Biochemist: The target is an archaeal HD domain protein: MDAKTKNAILLAAKTLLTDPTHDFSHAQRVERLCIKIAKTEKSADTSILFAASYLHDIGYSRDYEMHHSLGAKMAEKILKGCSFPKEKIPAVCSCISKHRFSTAHKGETIEEKILQDADKLDSMGAIGIARCYYWTGQRKLPLQIAHAHFPEKLLKLSSLMNTKEGKKIAKERHAYMQKFLAILD

The starting minibinder is: GPYTLPDLLHAYKMYRAARWQGEPPSRKLRRVARESGHPTPKDLAKALRKDPAFRKLWRVYRGAP

Computed backbone of the complex, before any changes:
């Protein structure tokens, strides 16, 4: 994928990712995790992963309840407006529509599985802890809400990994969160 | 009852965690339900899903990472 197409995707992400915990830096970490996981998944298309990583949360700030489907429609428009390969656009949109934990849409393609893993991994470990408390504080919610988020969601994520490399990273990040919680108690 | 919306959000999250783990609700959670006028945490959770103020808060929370 050429630099002009990459820059168009990055500019769209920088412009549209306005929530502090679902921001451009989150998208960057997801892309890095996708690359790391894809090293052991020979059939994964890196241009699909690049676009999906940066565009998966662009609907977040507009309508949280429908952000995965809204985000997919927004991504389609952006990608059609630049030199991204038209035949790959449906795969990117499918990745985006299926990435959420709460929608129960299981990934079917390798790119979908990798994105789901990468996104879940960014909610785990040290960065996951930081994002959880930052999000809670931004909404002026009591500290106990952040604490309850661990047994409600974050401690479940390790068991929901799709890929072998995702499971390996999740094991490490899960163990880190357990140590944090033990000190917190 | 004596509970704020954030208190009820905490209780709701703990109810969801217990369900996922296949565990009975804690003694504290059962007390919150009774003191809020509901026989069980399940009944409290059903009532909260219908409450407009709680639904607004839950919509915000669903955006948590």
């Amino acid at each position: 994928m050429d630099a002009k197409t990459k820059n168009a995707i990055l500019l769209a992400a920088k412009t549209l990712l306005t929530d502090p915990t679902h921001d451009f830096s989150h998208a960057q970490r997801v892309e890095r995790l996708c690359i790391k996981i894809a090293k052991t998944e020979k059939s994964a298309d890196t241009s699909i992963l690049f676009a999906a990583s940066y565009l998966h949360d662009i609907g977040y700030s507009r309508d949280y309840e429908m952000h995965h489907s809204l985000g997919a429609k927004m991504a389609e428009k952006i990608l059609k407006g630049c030199s991204f390969p038209k035949e790959k656009i449906p795969a990117v949109c499918s990745c985006i529509s299926k990435h959420r934990f709460s929608t129960a849409h299981k990934g079917e393609t390798i790119e979908e599985k990798i994105l789901q893993d990468a996104d879940k991994l960014d909610s785990m470990g040290a960065i996951g802890i930081a994002r959880c408390y930052y999000w809670t504080g931004q909404r002026k919610l009591p500290l106990q809400i952040a604490h309850a988020h661990f047994p409600e969601k974050l401690l479940k994520l390790s068991s929901l990994m799709n890929t072998k490399e995702g499971k390996k990273i999740a094991k490490e990040r899960h163990a880190y969160m357990q140590k944090f919680l033990a000190i917190l108690d | 009852g004596p509970y704020t919306l954030p208190d009820l959000l905490h209780a709701y999250k703990m109810y969801r965690a217990a369900r996922w783990q296949g565990e009975p609700p804690s003694r504290k959670l059962r007390r919150v339900a009774r003191e809020s006028g509901h026989p069980t945490p399940k009944d409290l959770a059903k009532a909260l899903r219908k409450d407009p103020a709680f639904r607004k808060l839950w919509r915000v929370y669903r955006g948590a990472p």

Structural biologist: Every structure and binding outcome here comes from computation, not from experiment.

Biochemist: What does Ala64Gly do? In the binder's tail, Ala64 rests on target Trp135.

Structural biologist: It is predicted to weaken binding, and no reliable pose emerges. Glycine probably costs the methyl contact with the ring and loosens the tail.

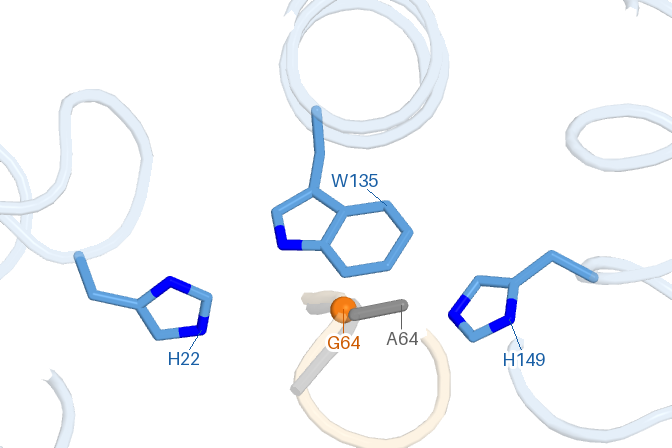
Ala64Gly near target His22, Trp135 and His149, with old side chains gray, new ones orange and target residues blue. Throughout, dashed lines are the polar contacts of just the one model drawn; the text goes by what most predictions agree on, which may be fewer bonds.

Biochemist: And Asp7Glu/Lys13Arg/Arg16Tyr, in helix 1? Asp7 grazes target Gln144, Lys13 contacts target Ile145, Ala148 and His149, and both Lys13 and Arg16 salt-bridge to target Glu152.

Structural biologist: That is predicted to be strongly deleterious, with no dependable pose. Tyrosine cannot keep Arg16's salt bridge, though any of the mutations could contribute.

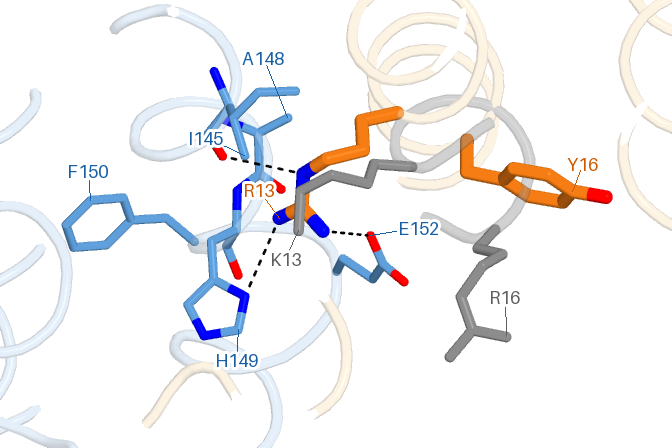
Lys13Arg/Arg16Tyr with target Ile145, His149 and Glu152.

Biochemist: What about Gly63Tyr? This helix 4 glycine's backbone hydrogen-bonds to target Tyr60 and Trp135.

Structural biologist: It is predicted to be neutral, so the parent stays. The ring meets target Tyr60, Tyr64, Glu65 and His67 and hydrogen-bonds to Glu65's backbone, but binder Pro65 loses target His22 and Lys153. Gains and losses apparently cancel.

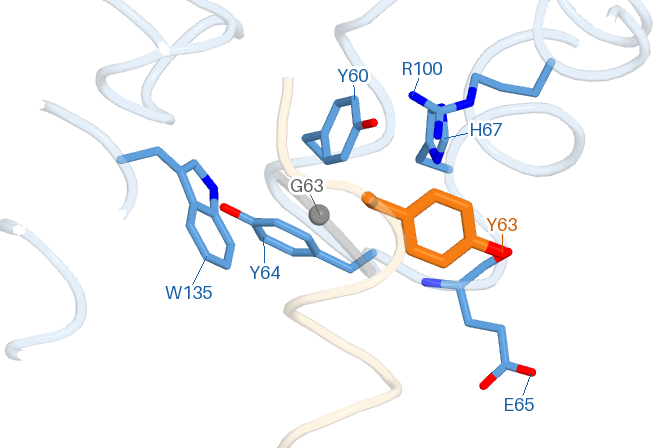
Gly63Tyr with target Tyr60, Tyr64, Glu65 and His67.

Biochemist: Take Ala17Gly/Ala64Arg, where the alanines touch target Pro151 and Trp135, respectively.

Structural biologist: This mutant badly underperforms in silico and cannot be placed confidently. Glycine may destabilize helix 1, and arginine may crowd the tail.

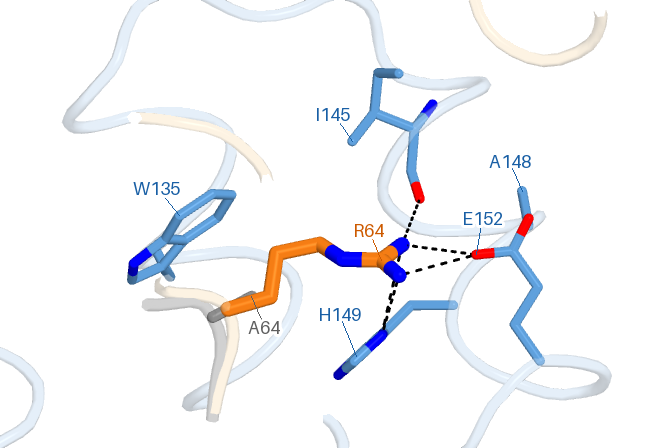
Ala64Arg with target Trp135, His149 and Glu152.

Biochemist: And Leu57Ala/Arg59Ala/Tyr61Glu, in helix 4? Leu57 brushes target Leu141, and Arg59 target Tyr64 and Glu65. Tyr61 lies against target Trp135, Ile145 and His149, hydrogen-bonding to the histidine.

Structural biologist: Expect a much weaker binder, with no trustworthy pose. Replacing a well-packed ring with a charge is the likeliest cause, but it isn't isolated.

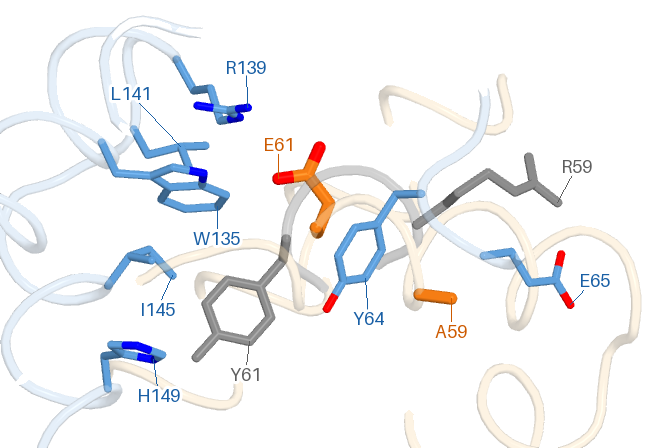
Arg59Ala/Tyr61Glu with target Glu65, Trp135, Ile145 and His149.

Biochemist: How does Leu9Met/Val60Glu/Pro65Arg fare? Leu9 touches target Ile145, and Val60 target Trp135. Pro65 nestles against target His22, Arg131 and Trp135, its backbone bonding to target His149 and Lys153.

Structural biologist: It is predicted to bind far more weakly, and its placement is uncertain. Possibly arginine sits poorly beside target Arg131 and Lys153.

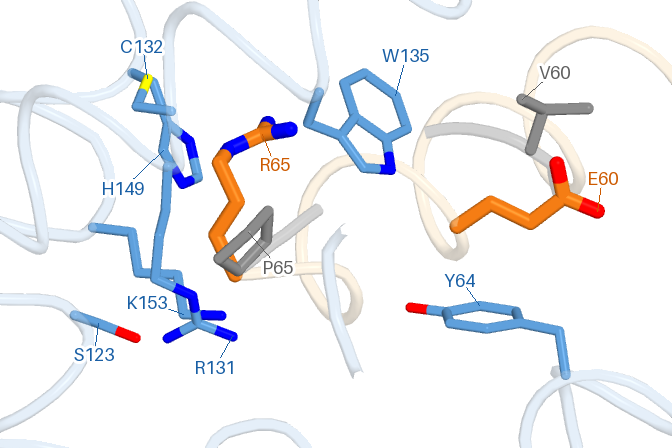
Val60Glu/Pro65Arg with target Arg131, Trp135 and Lys153.

Biochemist: What of Gly63Ser, at the glycine bonded to target Tyr60 and Trp135?

Structural biologist: Predicted binding is essentially unchanged, and the parent stays. Serine keeps those backbone bonds, adds a hydrogen bond to target Tyr60 and touches target Tyr64. As with tyrosine, extra contacts here seem to earn little.

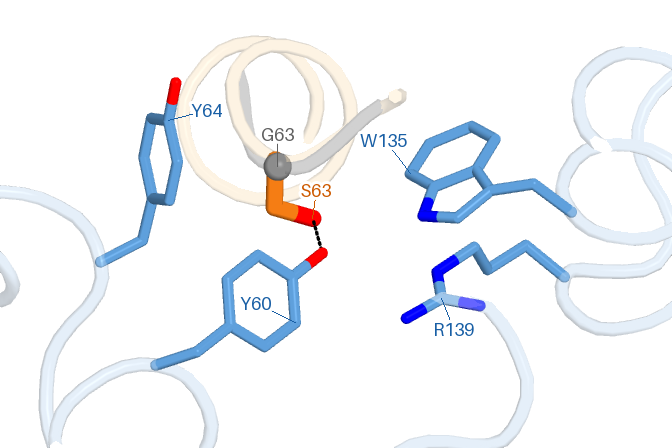
Gly63Ser with target Tyr60, Tyr64 and Trp135.

Biochemist: And Leu9Phe/Trp20Phe/Arg62Lys? Leu9 meets target Ile145, and Trp20 target Lys156. Binder Arg62 pairs with target Glu65 but lies near target Arg100.

Structural biologist: Despite similar chemistry, the set is predicted to be highly deleterious. With no credible pose, contacts can't explain why.

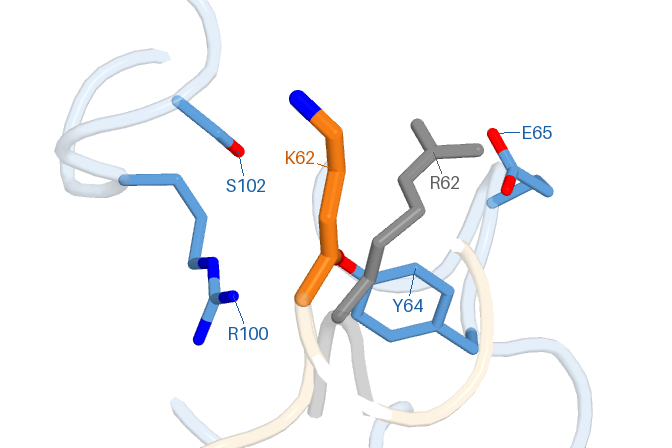
Arg62Lys with target Glu65 and Arg100.

Biochemist: Consider Ala17Val/Gly63Val/Ala64Val. Ala17 touches target Pro151, Gly63 bonds to target Tyr60 and Trp135, and Ala64 rests on that tryptophan.

Structural biologist: The mutant underperforms in silico and lacks a reliable pose. Branched valine may suit neither the helices nor the tail.

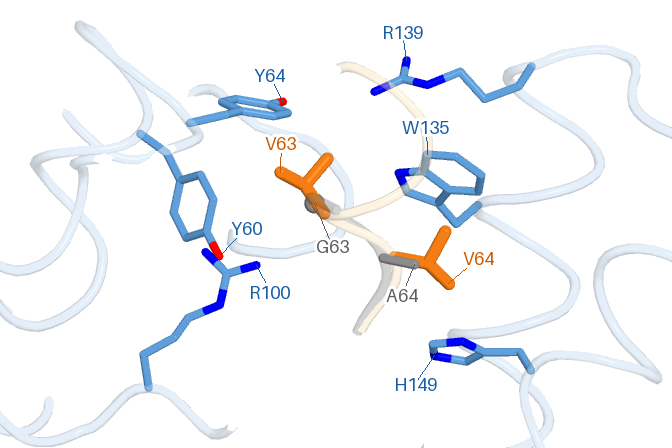
Gly63Val/Ala64Val with target Tyr60, Trp135 and His149.

Biochemist: And Met14Leu/Ala64Gly? Met14, in helix 1, covers target Ala148 and Pro151, while Ala64 touches target Trp135.

Structural biologist: Binding is predicted to weaken, with no convincing pose. Ala64Gly did that alone, so leucine's effect is unclear.

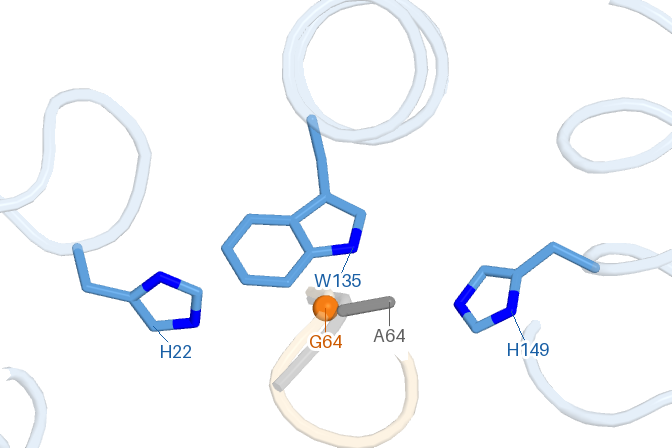
Ala64Gly with target His22, Trp135 and His149.

Biochemist: What about His10Tyr/Val60Glu/Arg62Gln? His10, in helix 1, touches target Gln144, and Val60 target Trp135. Binder Arg62 pairs with target Glu65, near target Arg100.

Structural biologist: This outperforms in silico and becomes the parent. Tyr10 also reaches target Ala148, Glu60 salt-bridges to target Arg62, and binder Gly63 gains a backbone bond to target His22. Gln62 gives up a salt bridge but may relieve repulsion from target Arg100. Val60Glu also appeared in a losing mutant, and no mutation can claim sole credit.

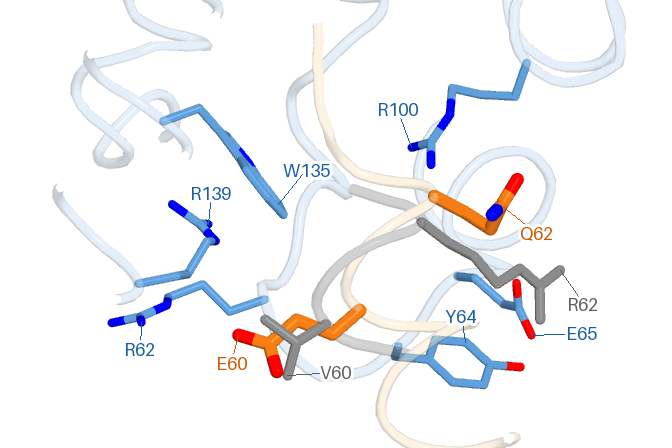
Val60Glu/Arg62Gln with target Arg62, Glu65 and Arg100.

Biochemist: And Asp7Glu/Arg59Trp on this parent? Asp7 skims target Gln144, and Arg59 now salt-bridges to target Glu65.

Structural biologist: It is expected to be a weaker binder. Glu7 makes no lasting contact, and Trp59 lies on target Tyr64, which probably doesn't repay the lost charge pair.

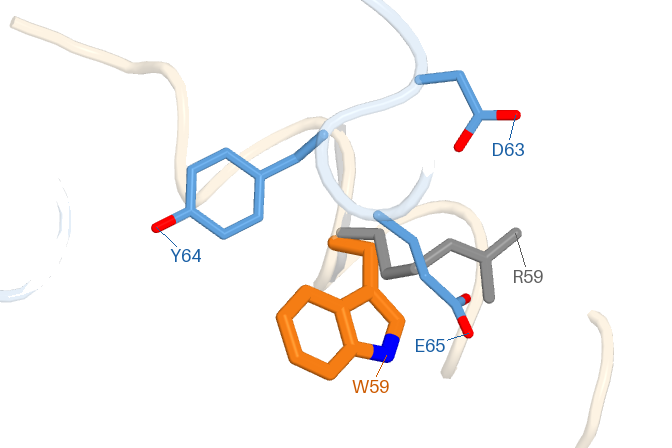
Arg59Trp with target Asp63, Tyr64 and Glu65.

Biochemist: How about Arg59Gly/Pro65Ala? Arg59 pairs with target Glu65, and Pro65 sits against target His22, Arg131 and Trp135.

Structural biologist: Predicted binding weakens sharply, leaving no dependable pose. Losing the salt bridge and proline's rigid ring may free this end of the binder.

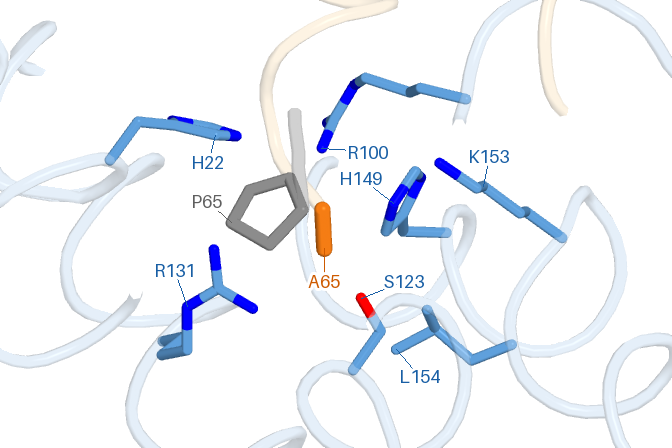
Pro65Ala with target His22, Arg131 and Lys153.

Biochemist: And Lys13Leu? Lys13 touches target Ala148, hydrogen-bonds to target His149 and salt-bridges to target Glu152.

Structural biologist: It is predicted to be strongly beneficial and is carried forward. Leu13 packs against target Ile145, Ala148 and Glu152. Binder Pro6, Tyr10 and Tyr61 gain contacts, although Met14 and Gly63 lose some. This largely nonpolar patch apparently prefers a fitting hydrophobe to a charge that is costly to bury.

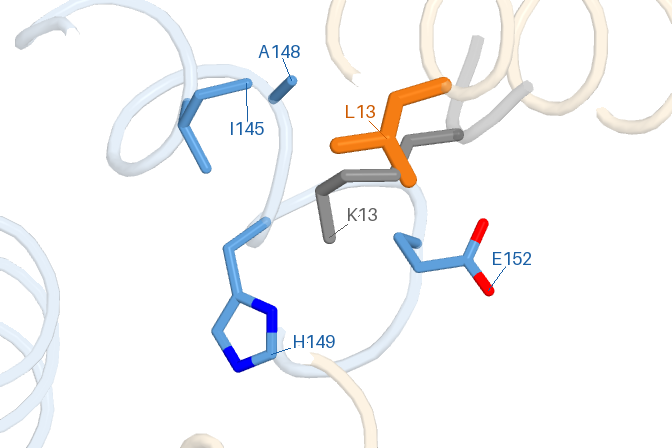
Lys13Leu with target Ile145, Ala148, His149 and Glu152.

Biochemist: What of Tyr10Leu/Leu13Tyr? Both residues touch target Ile145 and Ala148, with Tyr10 also on target Gln144 and Leu13 on target Glu152.

Structural biologist: The swap is predicted to bind much more weakly, with no reliable pose. Shape presumably matters, and tyrosine may be too bulky at 13.

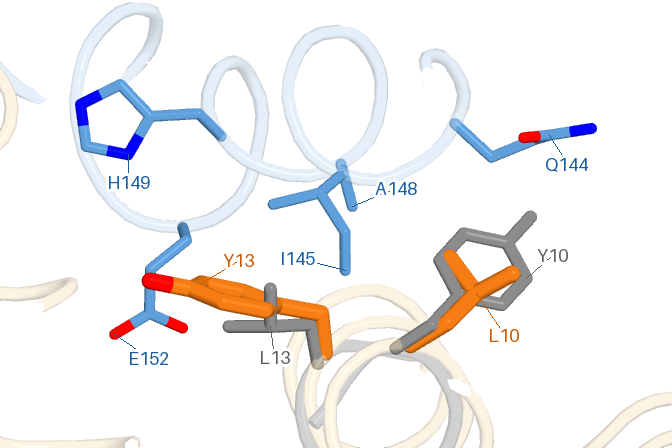
Tyr10Leu/Leu13Tyr with target Gln144, Ile145 and Ala148.

Biochemist: And Ala17His/Tyr61Ala/Gly63Glu? Ala17 touches target Pro151, Tyr61 spans target Trp135, Ile145, His149 and Glu152, and Gly63 bonds to target His22 and Tyr60.

Structural biologist: That is predicted to be deleterious. His17 still meets target Pro151, and Glu63 lies on target Tyr60 and Tyr64, but Ala61 only grazes target Trp135. The missing ring is the likely cost.

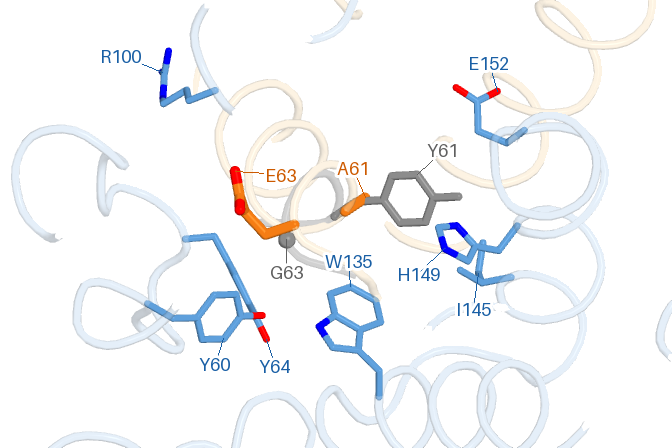
Tyr61Ala/Gly63Glu with target Tyr60, Trp135 and His149.

Biochemist: What about Leu13Ala/Trp20Phe/Tyr61Leu? Leu13 and Tyr61 share target Ile145 and Glu152, while Trp20 covers target Pro151 and Lys156.

Structural biologist: It falls far short of the parent in silico. The pose shifts, with Ala13 keeping only target Ala148, Phe20 only target Lys156, and Leu61 only target His149. Together, the smaller side chains probably underfill the interface.

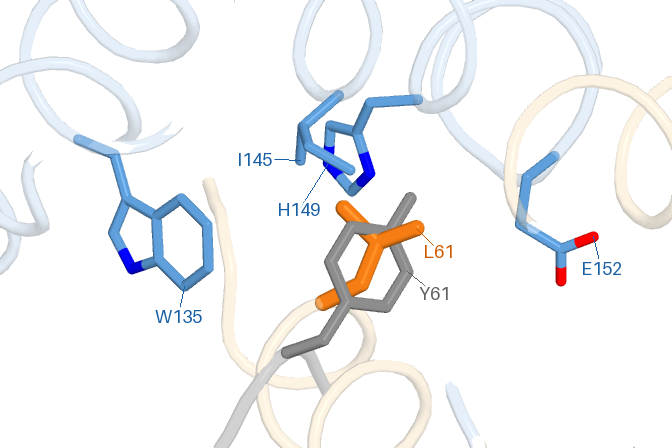
Tyr61Leu with target Trp135, Ile145, His149 and Glu152.

Biochemist: And Ala17Leu/Glu60Asp? Ala17 touches target Pro151, and Glu60 now lies against target Arg62.

Structural biologist: This is predicted to strengthen binding and becomes the parent. Leu17 stays on target Pro151. Asp60 salt-bridges to target Arg62 and Arg139 and forms a backbone bond with the former, while binder Arg59 gains target Asp63. The shorter acid may fit those arginines better, though leucine could contribute too.

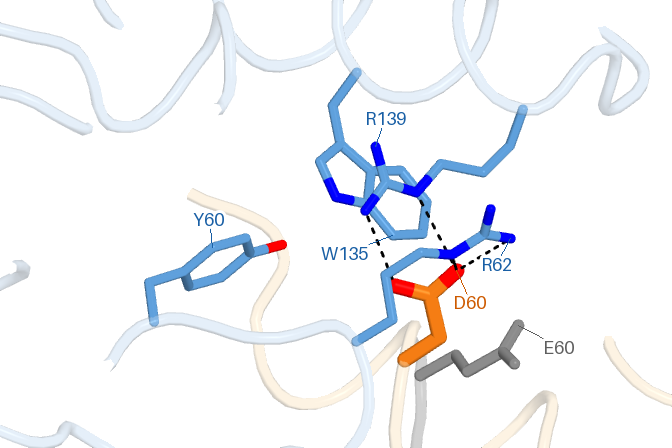
Glu60Asp with target Arg62, Trp135 and Arg139.

Biochemist: Which design is best overall?

Structural biologist: That one, His10Tyr/Lys13Leu/Ala17Leu/Val60Asp/Arg62Gln relative to the start. It has a confidently modelled interface and is predicted to bind far more tightly: GPYTLPDLLYAYLMYRLARWQGEPPSRKLRRVARESGHPTPKDLAKALRKDPAFRKLWRDYQGAP

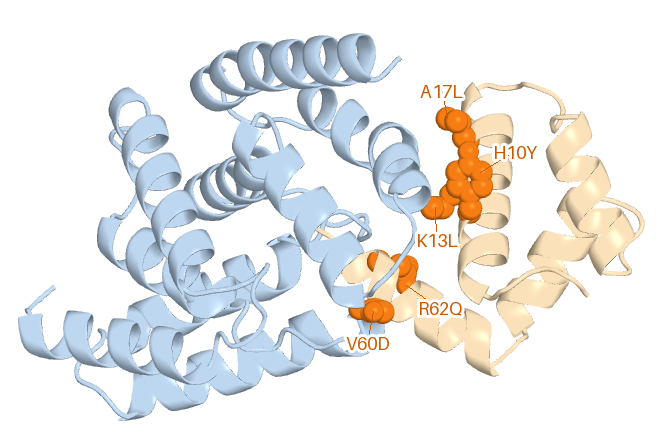
The final complex, target pale blue and binder pale orange, with side chains that differ from the start as orange spheres.

Biochemist: So what does this target want?

Structural biologist: The predictions favor a fitted, mostly nonpolar helix 1 face along target Ile145, Ala148 and Pro151, using binder Leu9, Tyr10, Leu13, Met14 and Leu17. Beside it, binder Arg16 pairs with target Glu152, and Trp20 covers target Lys156. Leucine at 13 is the clearest single gain.

In helix 4, they favor Tyr61 against target Trp135 and His149, flanked by complementary charges: Arg59 near target Asp63 and Glu65, and Asp60 at target Arg62 and Arg139. Binder position 62 suits neutral glutamine, 63 tolerates serine or tyrosine, and the tail does best with Ala64 and Pro65 on target Trp135.

They disfavor glycine at binder position 64 and, judging only from combined mutations, shrinking Tyr61, changing the size of Leu13, or replacing Arg59 or Pro65.